Antibody Fv edits against a bacterial ABM domain-containing protein

The Fv covers a patch of helix and loop, with a little adjoining strand, on a bacterial ABM domain-containing protein. This surface offers alanines, a proline and several larger hydrophobic side chains, mixed with charged residues and exposed backbone. All structures and binding outcomes described here come from computational prediction, and none is measured.

Target sequence: MIVRLWHGKTSTENAEAYMNYIMQTGVKDYRATPGNLNAQVWQKQEGDITHIWTVSWWVNIESIRAFAGKDYEKAKYYKEDKKYLLELEPTVQHYECFGEIR

Starting Fv: VH: EVQLVESGGGLVKPGGSLRLSCAASGFTFSKYFMHWVRQTPEKRLEWVATIIPGFNTKYFPDSVKGRFTISRDNAKNSLYLQMNSLRAEDTAVYYCARLFVDGDDDVLFAMDVWGQGTTVTVSS VL: DIVMTQTPLSLSVTPGQPASISCKSSQRVVNLGGDSYLNWYLQKPGQSPQLLIYYASDRASGVPDRFSGSGSGTDFTLKISRVEAEDVGVYYCMQVRYWPFTFGGGTKVEIK

Modelled complex:
């Protein structure tokens, strides 16, 4: 089982709007991709900046490629991500995951 | 000699139940996404169910969700479709198929092997 | 659900002539890397479907080079450069990018 962890930062003022945007874009597409097991969004407010993570669980790397492309470690963004994100991180982290979550 | 062989089709009345089986051979069954696809009398193909390897996670279209259950037994290299509350529109030829997922460089997201099909007729 | 629309519904082709089949999806069937998750199948009379093309343009093993797939995003085409008698059957496109998987309605190819 593989965990894909994407991180971004938005202004705290925009965090709710951005959360709604990613729920309708990246998270929806994660959940609709064959081989995706689950997806969640985590957030942490630090003053005027809110950190947001998308956390997704996958059967294998091949299933992640069906979402992200062959170069799955390179971060790719939806059209309006740039409107909300304070910076665009170039990579996405991946981890082997052991143990049952459900 | 990769093979998939379906069985268990037949005639059943509306509201009835039927269990289909698919016997797999010639490949590492436990590594594959396994699918049921049906073909209506009008020759339309409809995806019916998928079971993911390793987690028994299951997917269904709304047309059969809550009525059909997919399962696998990796020790017996067998795939099953339990069909309940059958309706006339469930009349079809039911195929099992594998989705090839593993490769060195590329993932092949295609149903590369199909069984011969088993016929289910739901009729009064 | 993503609707896959095939045209024409049927073709009657003189042997040795080309054939072209269109498949259009109601939404993009592409990953973030630009790969199209579209397959083509042929069902010959009395047989189960067999894979012809995957990733919109890649031929499956044993498929003759007279079959070619093209297109991306929402618009896809299967071409047969010279139709042979063994090519008779129903051709289906299928998207595998998103649940639920969906098929086109089929295109029947006949020899006249």
């Amino acid at each position: 089982m593989i965990v894909r962890l994407w991180h971004g930062k938005t202004s705290t003022e925009n965090a709710e709007a951005y959360m709604n945007y990613i729920m309708q874009t990246g998270v929806k597409d994660y959940r609709a991709t064959p081989g995706n097991l689950n997806a969640q969004v985590w957030q942490k407010q630090e003053g005027d900046i809110t950190h947001i993570w998308t956390v997704s669980w996958w059967v294998n790397i091949e299933s992640i490629r069906a979402f992200a492309g062959k170069d799955y470690e390179k971060a790719k963004y939806y059209k309006e991500d740039k409107k909300y994100l304070l910076e665009l991180e170039p990579t996405v982290q991946h981890y082997e995951c052991f143990g049952e979550i459900r | 000699e990769v093979q998939l062989v379906e069985s268990g089709g037949g005639l059943v009345k509306p509201g009835g139940s039927l269990r289909l089986s698919c016997a797999a051979s010639g490949f590492t069954f436990s590594k594959y996404f396994m699918h049921w696809v049906r073909q209506t009398p009008e020759k339309r193909l409809e995806w019916v169910a998928t079971i993911i390897p390793g987690f028994n996670t299951k997917y269904f279209p709304d047309s059969v969700k809550g009525r059909f259950t997919i399962s696998r037994d990796n020790a017996k290299n067998s795939l099953y479709l339990q069909m309940n509350s059958l309706r006339a529109e469930d009349t079809a030829v039911y195929y099992c198929a594998r989705l090839f997922v593993d490769g060195d460089d590329d993932v092949l997201f295609a149903m590369d092997v199909w069984g011969q099909g088993t016929t289910v007729t739901v009729s009064s | 659900d993503i609707v896959m629309t095939q045209t024409p519904l049927s073709l009657s082709v003189t042997p040795g002539q080309p054939a072209s089949i269109s498949c259009k999806s109601s939404q993009r069937v592409v990953n973030l890397g630009g790969d199209s998750y579209l397959n083509w199948y042929l069902q010959k009379p009395g047989q189960s479907p067999q894979l012809l093309i995957y990733y919109a343009s890649d031929r499956a093993s044993g498929v003759p080079d007279r079959f070619s797939g093209s297109g991306s995003g929402t618009d896809f085409t299967l071409k047969i450069s010279r139709v042979e008698a063994e090519d008779v059957g129903v051709y289906y496109c299928m998207q595998v990018r998103y649940w639920p998987f969906t098929f086109g309605g089929g295109t029947k190819v006949e020899i006249k």

Numbering runs sequentially along each chain and follows no antibody scheme. Fv residues are marked heavy or light, and all others belong to the target.

At the start, the heavy chain lies against target Met1, Pro34, Asn36, Leu37, Val59 and Ala66. CDR-L1 covers Arg65 to Ala68 and reaches Lys76 and Tyr78, while CDR-L3 meets Ala32 to Pro34 and Ala66. Each variant is made from, and compared with, the parent sequence, meaning the best design so far.

1. The variant has arginine in place of heavy Phe55 and isoleucine in place of light Leu32. Predicted affinity decreases sharply. In the parent sequence, heavy Phe55 in CDR-H2 rests against target Met1, Leu37 and Val59. Light Leu32 in CDR-L1 shares a backbone hydrogen bond with Phe67 and contacts Phe67, Ala68, Lys76 and Tyr78. The variant cannot be placed reliably on the target. A charge on a hydrophobic patch and branching beside a bonded backbone are both plausible costs, but their effects cannot be separated.

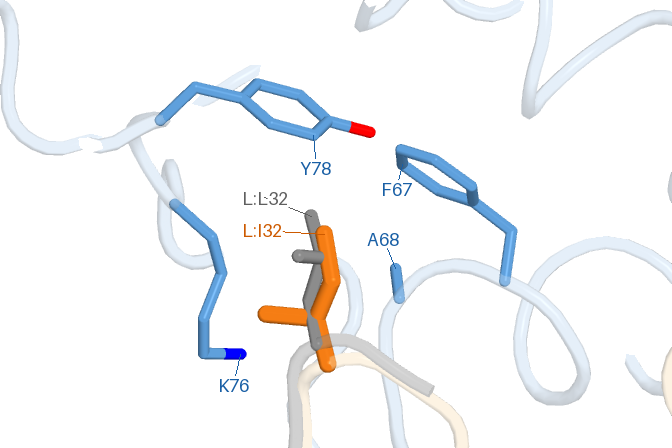
Isoleucine in place of light Leu32, with the old side chain gray, the new one orange, and target Phe67, Ala68, Lys76 and Tyr78 blue. Here and below, any dashes link polar atoms that lie close in one sampled model; the text counts only contacts that most of the models share.

2. With lysine in place of light Tyr98, in CDR-L3, the Fv is predicted to bind much more weakly. Lysine keeps the contact with target Ala32 and forms a salt bridge with Asp29, as light Arg97 now does too. Light Leu32 loses its contact with Tyr78. The new charge pairs apparently fail to make up for the aromatic ring.

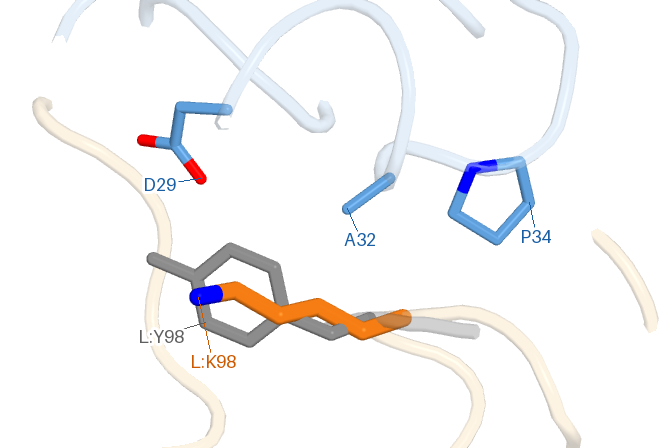
Lysine in place of light Tyr98, with target Asp29, Ala32 and Pro34.

3. Leucine in place of light Asn31, in CDR-L1, gives a far poorer predicted binder. The asparagine hydrogen-bonds to the backbone of target Arg65 and lies against Ala66 and Phe67. Leucine is similar in size but cannot make that bond, which may explain the loss. The modelled complex is too uncertain to show its contacts.

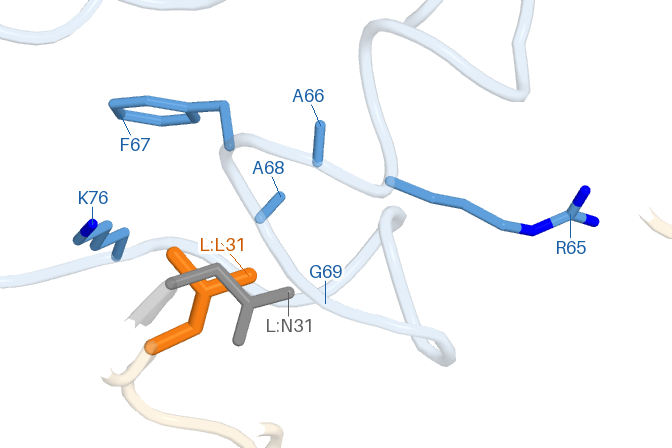
Leucine in place of light Asn31, with target Arg65 to Gly69 and Lys76.

4. The edit is serine in place of light Asp35, in CDR-L1. Predicted affinity decreases greatly. The aspartate only grazes target Gly69 and Lys70, and the variant has no dependable bound arrangement. Such slight contacts do not explain the drop, though attraction to Lys70 or a role in shaping the loop is possible.

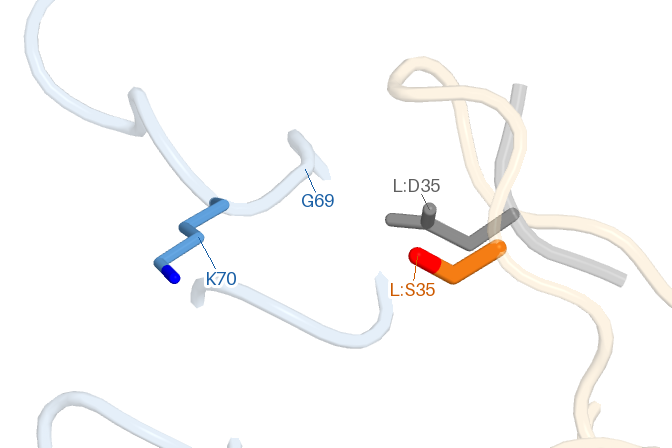
Serine in place of light Asp35, near target Gly69 and Lys70.

5. A variant with glutamine in place of light Asp35 is predicted to bind far more weakly. The faint contact with target Gly69 and Lys70 gives way to no consistent contact at all. A shorter and a longer neutral side chain both do badly, suggesting that the aspartate's charge or exact shape matters.

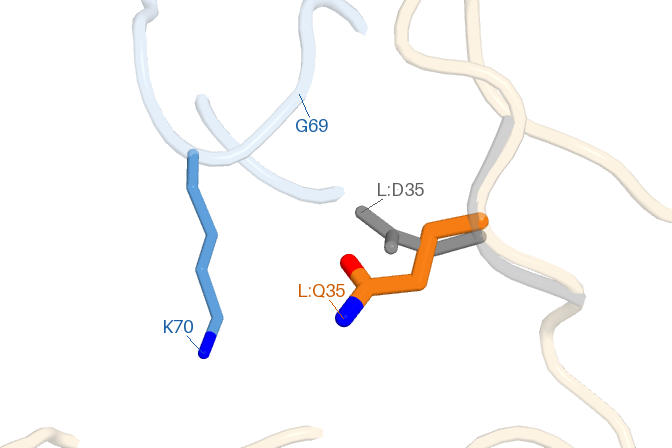
Glutamine in place of light Asp35, near target Gly69 and Lys70.

6. With arginine in place of light Tyr98, predicted affinity decreases steeply. Arginine stays against target Ala32 and adds a salt bridge to Asp29, while light Arg97 loses its hydrogen bond to the Ala66 backbone. A second positive side chain next to light Arg97 may unsettle the loop.

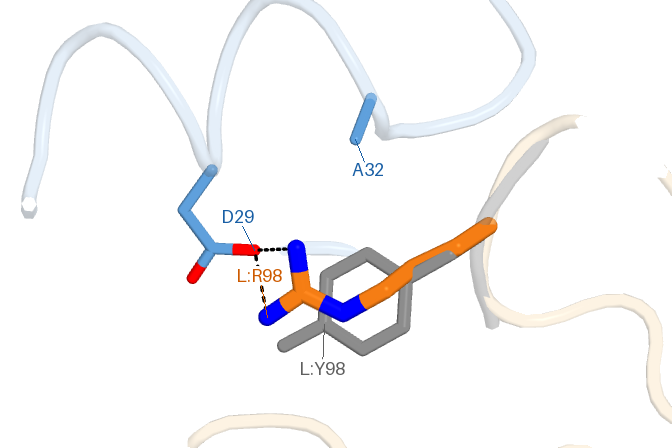
Arginine in place of light Tyr98, with target Asp29 and Ala32.

7. This variant combines leucine in place of heavy Thr57, in CDR-H2, with leucine in place of light Tyr37, in CDR-L1. It is a poorer predicted binder. Heavy Leu57 settles against target Leu37, which the threonine only brushes, and light Leu37 keeps the tyrosine's contact with Ala66. Light Gly33 gains a backbone hydrogen bond with Ala68, and light Tyr55 meets Lys70. However, hydrogen bonds from heavy Tyr59, light Arg97 and light Trp99 to the backbone of Asn36, Ala66 and Ala32, respectively, disappear. These losses probably outweigh the gains, though neither edit can be blamed alone.

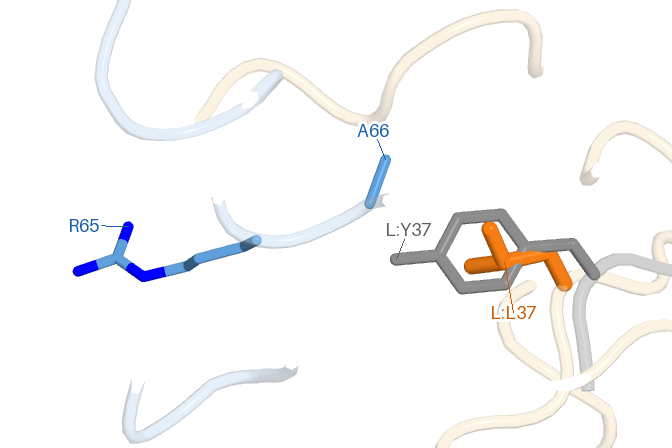
Leucine in place of light Tyr37, beside target Arg65 and Ala66.

8. Lysine in place of light Arg97, in CDR-L3, produces a large decrease in predicted affinity. Arginine hydrogen-bonds to both target Thr33 and the Ala66 backbone, linking separate stretches of the target. Lysine keeps only the bond to Ala66, and light Leu32 loses contact with Tyr78. Positive charge alone seems insufficient, perhaps because an amine cannot span partners as a broad guanidinium group can.

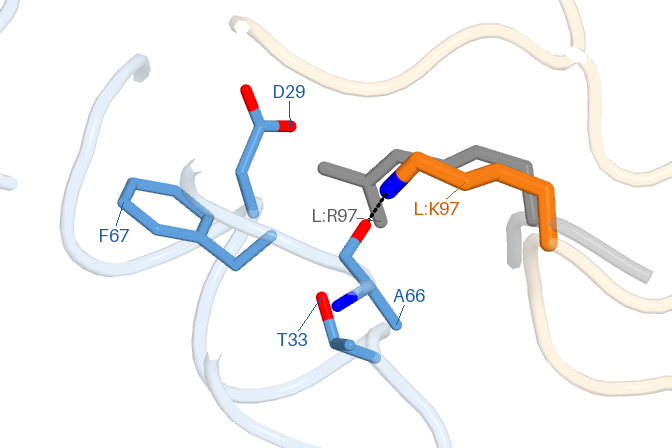
Lysine in place of light Arg97, with target Asp29, Thr33, Ala66 and Phe67.

9. With leucine in place of light Arg97, the variant is predicted to bind more weakly. The arginine's hydrogen bonds are gone, leaving glancing contact with target Ala32, Thr33, Pro34 and Ala66, and light Asn31 slips off Phe67. Lost polar bonding is a likely cause, but the contacts do not explain why leucine costs less than lysine.

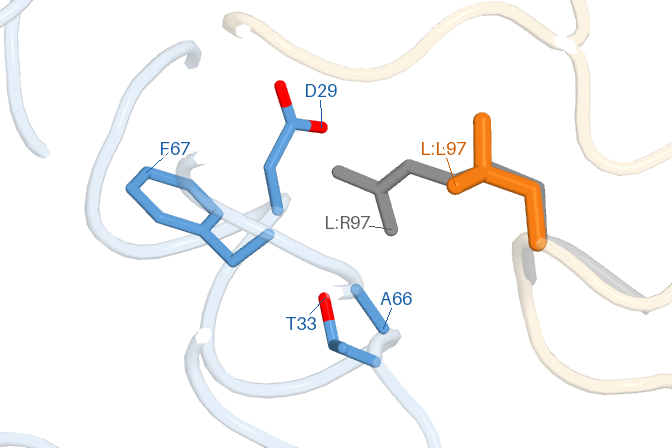
Leucine in place of light Arg97, with target Asp29, Thr33, Ala66 and Phe67.

10. The edits are valine in place of heavy Tyr59, in CDR-H2, and arginine in place of light Asn31. The result is a much poorer predicted binder. In the parent sequence, these side chains hydrogen-bond to the target backbone at Asn36 and Arg65, respectively. The variant's position on the target is uncertain. Valine has no hydroxyl and arginine may be too long for the asparagine's site, so either edit could be responsible.

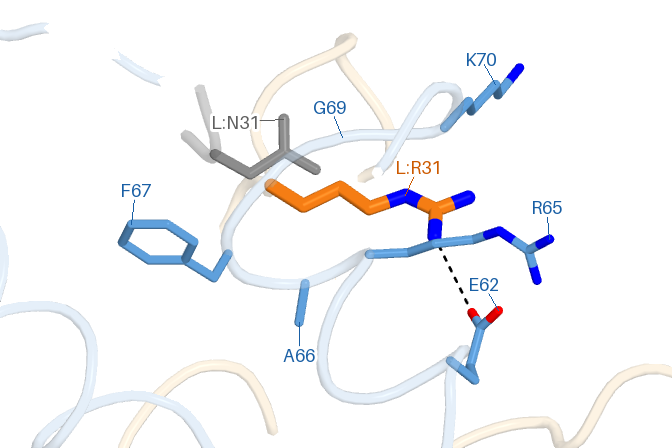
Arginine in place of light Asn31, among target residues including Arg65, Ala66 and Phe67.

11. With alanine in place of light Gly33, in CDR-L1, predicted affinity decreases sharply. Both residues merely skim target Ala68, Gly69 and Lys76, so the contacts offer no explanation. The loop may need a backbone conformation that glycine adopts more easily.

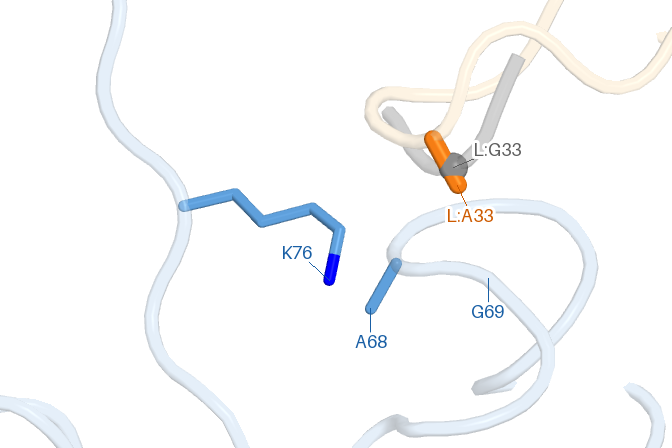
Alanine in place of light Gly33, near target Ala68, Gly69 and Lys76.

12. Tryptophan in place of heavy Phe33, in CDR-H1, gives a better predicted binder. Phenylalanine has only marginal contact with target Ser63, whereas tryptophan lies against Pro34 and Gly35. A proline ring and the exposed backbone of a glycine suit a broad aromatic face, and the larger indole probably closes a gap there. This variant becomes the parent sequence.

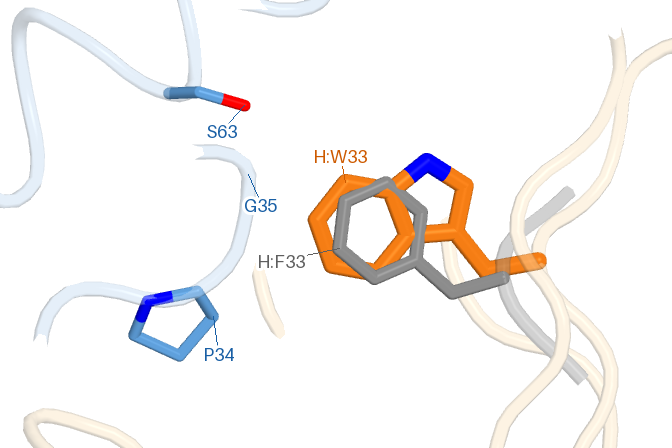
Tryptophan in place of heavy Phe33, with target Pro34, Gly35 and Ser63.

13. The edit is lysine in place of light Tyr98, now alongside heavy Trp33. The variant is predicted to bind much more weakly. As in variant 2, contact with target Ala32 persists, and light Lys98 and light Arg97 both gain salt bridges with Asp29. No contact is lost elsewhere this time, which points to the exchange of a ring for a positive charge as the cost.

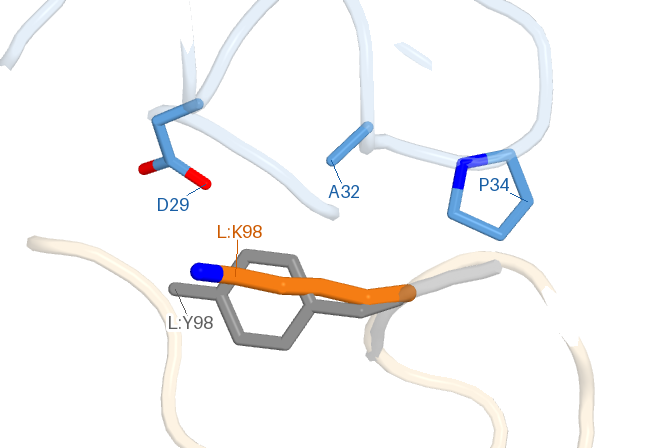
Lysine in place of light Tyr98, beside target Asp29, Ala32 and Pro34.

14. With arginine in place of heavy Thr57, predicted affinity increases. In the current parent sequence, threonine already rests against target Leu37. Arginine keeps that contact and adds a hydrogen bond to the same residue's backbone, although heavy Ile52 loses contact with Val59. Its aliphatic stem and polar tip appear to suit a site offering both a hydrophobic side chain and accessible backbone. The edit is carried forward.

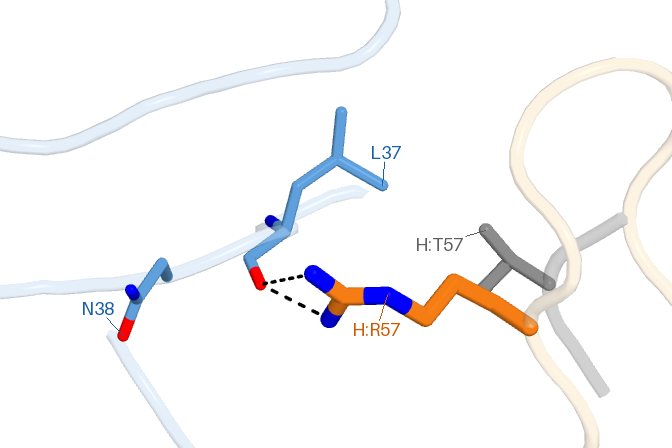
Arginine in place of heavy Thr57, with target Leu37 and Asn38.

15. Leucine in place of light Asn31 comes together with phenylalanine in place of light Leu32. Predicted affinity decreases. Light Leu31 contacts target Asp29 and Phe67, giving up Ala66 and the hydrogen bond to Arg65. Light Phe32 keeps Phe67 and Lys76 and reaches Tyr78, but loses Ala68 and the backbone bond with Phe67. Elsewhere, light Arg97 gains packing against Thr33 and Ala66, while heavy Phe109 leaves Ala66. Trading hydrogen bonds for nonpolar contact seems unfavorable here, though each edit's share is unknown.

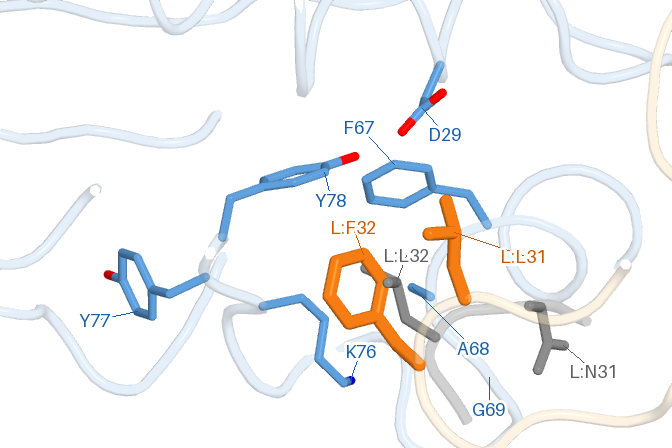
Leucine in place of light Asn31 and phenylalanine in place of light Leu32, with target residues including Asp29, Phe67, Lys76 and Tyr78.

16. The variant carries aspartate in place of heavy Gly54, in CDR-H2, and proline in place of light Tyr98. It is predicted to bind more weakly. Glycine has no consistent target contact, whereas aspartate meets target Leu37 and Val59, both of which heavy Phe55 loses. Proline keeps the Ala32 contact but lacks the hydrogen bond to Asp29 that tyrosine makes in this parent sequence, and light Arg97 loses its bond to Thr33. A carboxylate displacing a ring from a hydrophobic patch could be costly, as could a constrained CDR-L3.

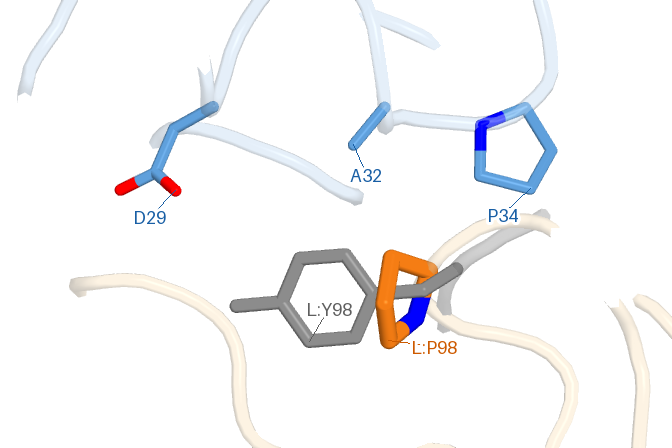
Proline in place of light Tyr98, with target Asp29, Ala32 and Pro34.

17. Tyrosine in place of light Arg97 makes a far poorer predicted binder. In this parent sequence, arginine forms a salt bridge with target Asp29 as well as hydrogen bonds to Thr33 and the Ala66 backbone. Tyrosine only brushes Ala32, Thr33, Pro34 and Ala66. Light Tyr98 gains contact with Thr33, apparently too little to replace that polar network.

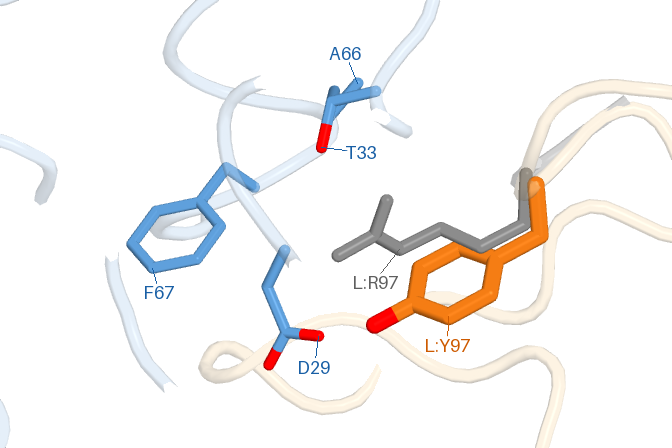
Tyrosine in place of light Arg97, with target Asp29, Thr33, Ala66 and Phe67.

18. The edits are tyrosine in place of heavy Phe109, in CDR-H3, and tryptophan in place of light Leu32. The variant is predicted to bind more tightly. Heavy Phe109 rests on target Ala66, and tyrosine keeps this contact, adds Pro34 and Ser63, and hydrogen-bonds to the Pro34 backbone. Light Trp32 retains the backbone bond with Phe67 and contact with Phe67, Ala68 and Lys76, while extending to Tyr77 and Tyr78. Both edits add contacts without giving any up, so either or both may contribute. Both are kept.

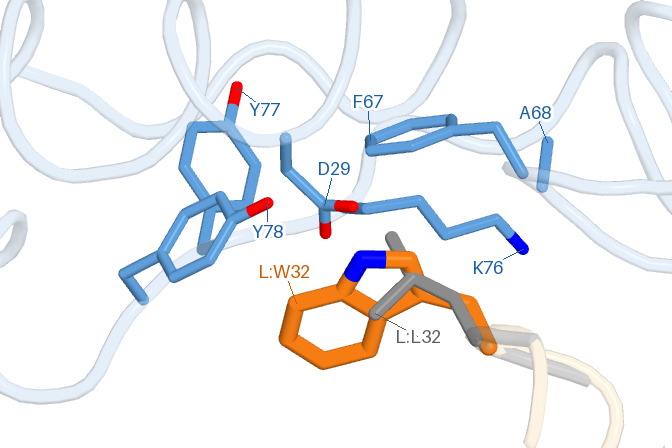
Tryptophan in place of light Leu32, with target residues including Phe67, Ala68, Lys76, Tyr77 and Tyr78.

Variant 18 is the best design overall, with a confidently modelled interface, and is a far better predicted binder than the starting Fv. It has tryptophan in place of heavy Phe33, arginine in place of heavy Thr57, tyrosine in place of heavy Phe109 and tryptophan in place of light Leu32.

Final Fv: VH: EVQLVESGGGLVKPGGSLRLSCAASGFTFSKYWMHWVRQTPEKRLEWVATIIPGFNRKYFPDSVKGRFTISRDNAKNSLYLQMNSLRAEDTAVYYCARLFVDGDDDVLYAMDVWGQGTTVTVSS VL: DIVMTQTPLSLSVTPGQPASISCKSSQRVVNWGGDSYLNWYLQKPGQSPQLLIYYASDRASGVPDRFSGSGSGTDFTLKISRVEAEDVGVYYCMQVRYWPFTFGGGTKVEIK

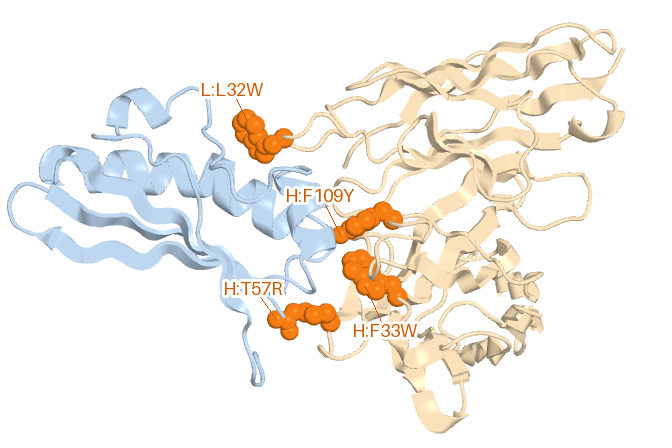
The whole final complex, with the target pale blue, the Fv pale orange, and side chains that differ from the start as orange spheres.

Against this target, the predictions favor hydrogen bonds to exposed backbone, surrounded by broad aromatic contact. The bonds run from heavy Arg57 to target Leu37, heavy Tyr59 to Asn36, heavy Tyr109 to Pro34, light Asn31 to Arg65 and light Arg97 to Ala66. The backbones of light Trp32 and light Trp99 pair with Phe67 and Ala32. Light Arg97 also engages Asp29 and Thr33, and lysine, leucine and tyrosine all lower predicted affinity there.

The favored packing surrounds target Pro34 with the rings of heavy Trp33, heavy Tyr109, light Trp99 and light Phe101. Heavy Phe55 covers the hydrophobic patch of Met1, Leu37 and Val59, and light Trp32 spreads from Phe67 to Tyr78. Heavy Trp33 and heavy Arg57 each have support as single edits, while heavy Tyr109 and light Trp32 have it only as a pair.

The predictions also favor keeping light Asn31 and light Tyr98, along with light Gly33 and light Asp35 despite their scant contact. They disfavor a positive side chain at light position 98, even one that pairs with Asp29. Charge at heavy positions 54 and 55 also looks unfavorable, though that evidence comes only from paired edits. Overall, larger side chains are favored where they reach more of the target while leaving the hydrogen bonds to its backbone intact.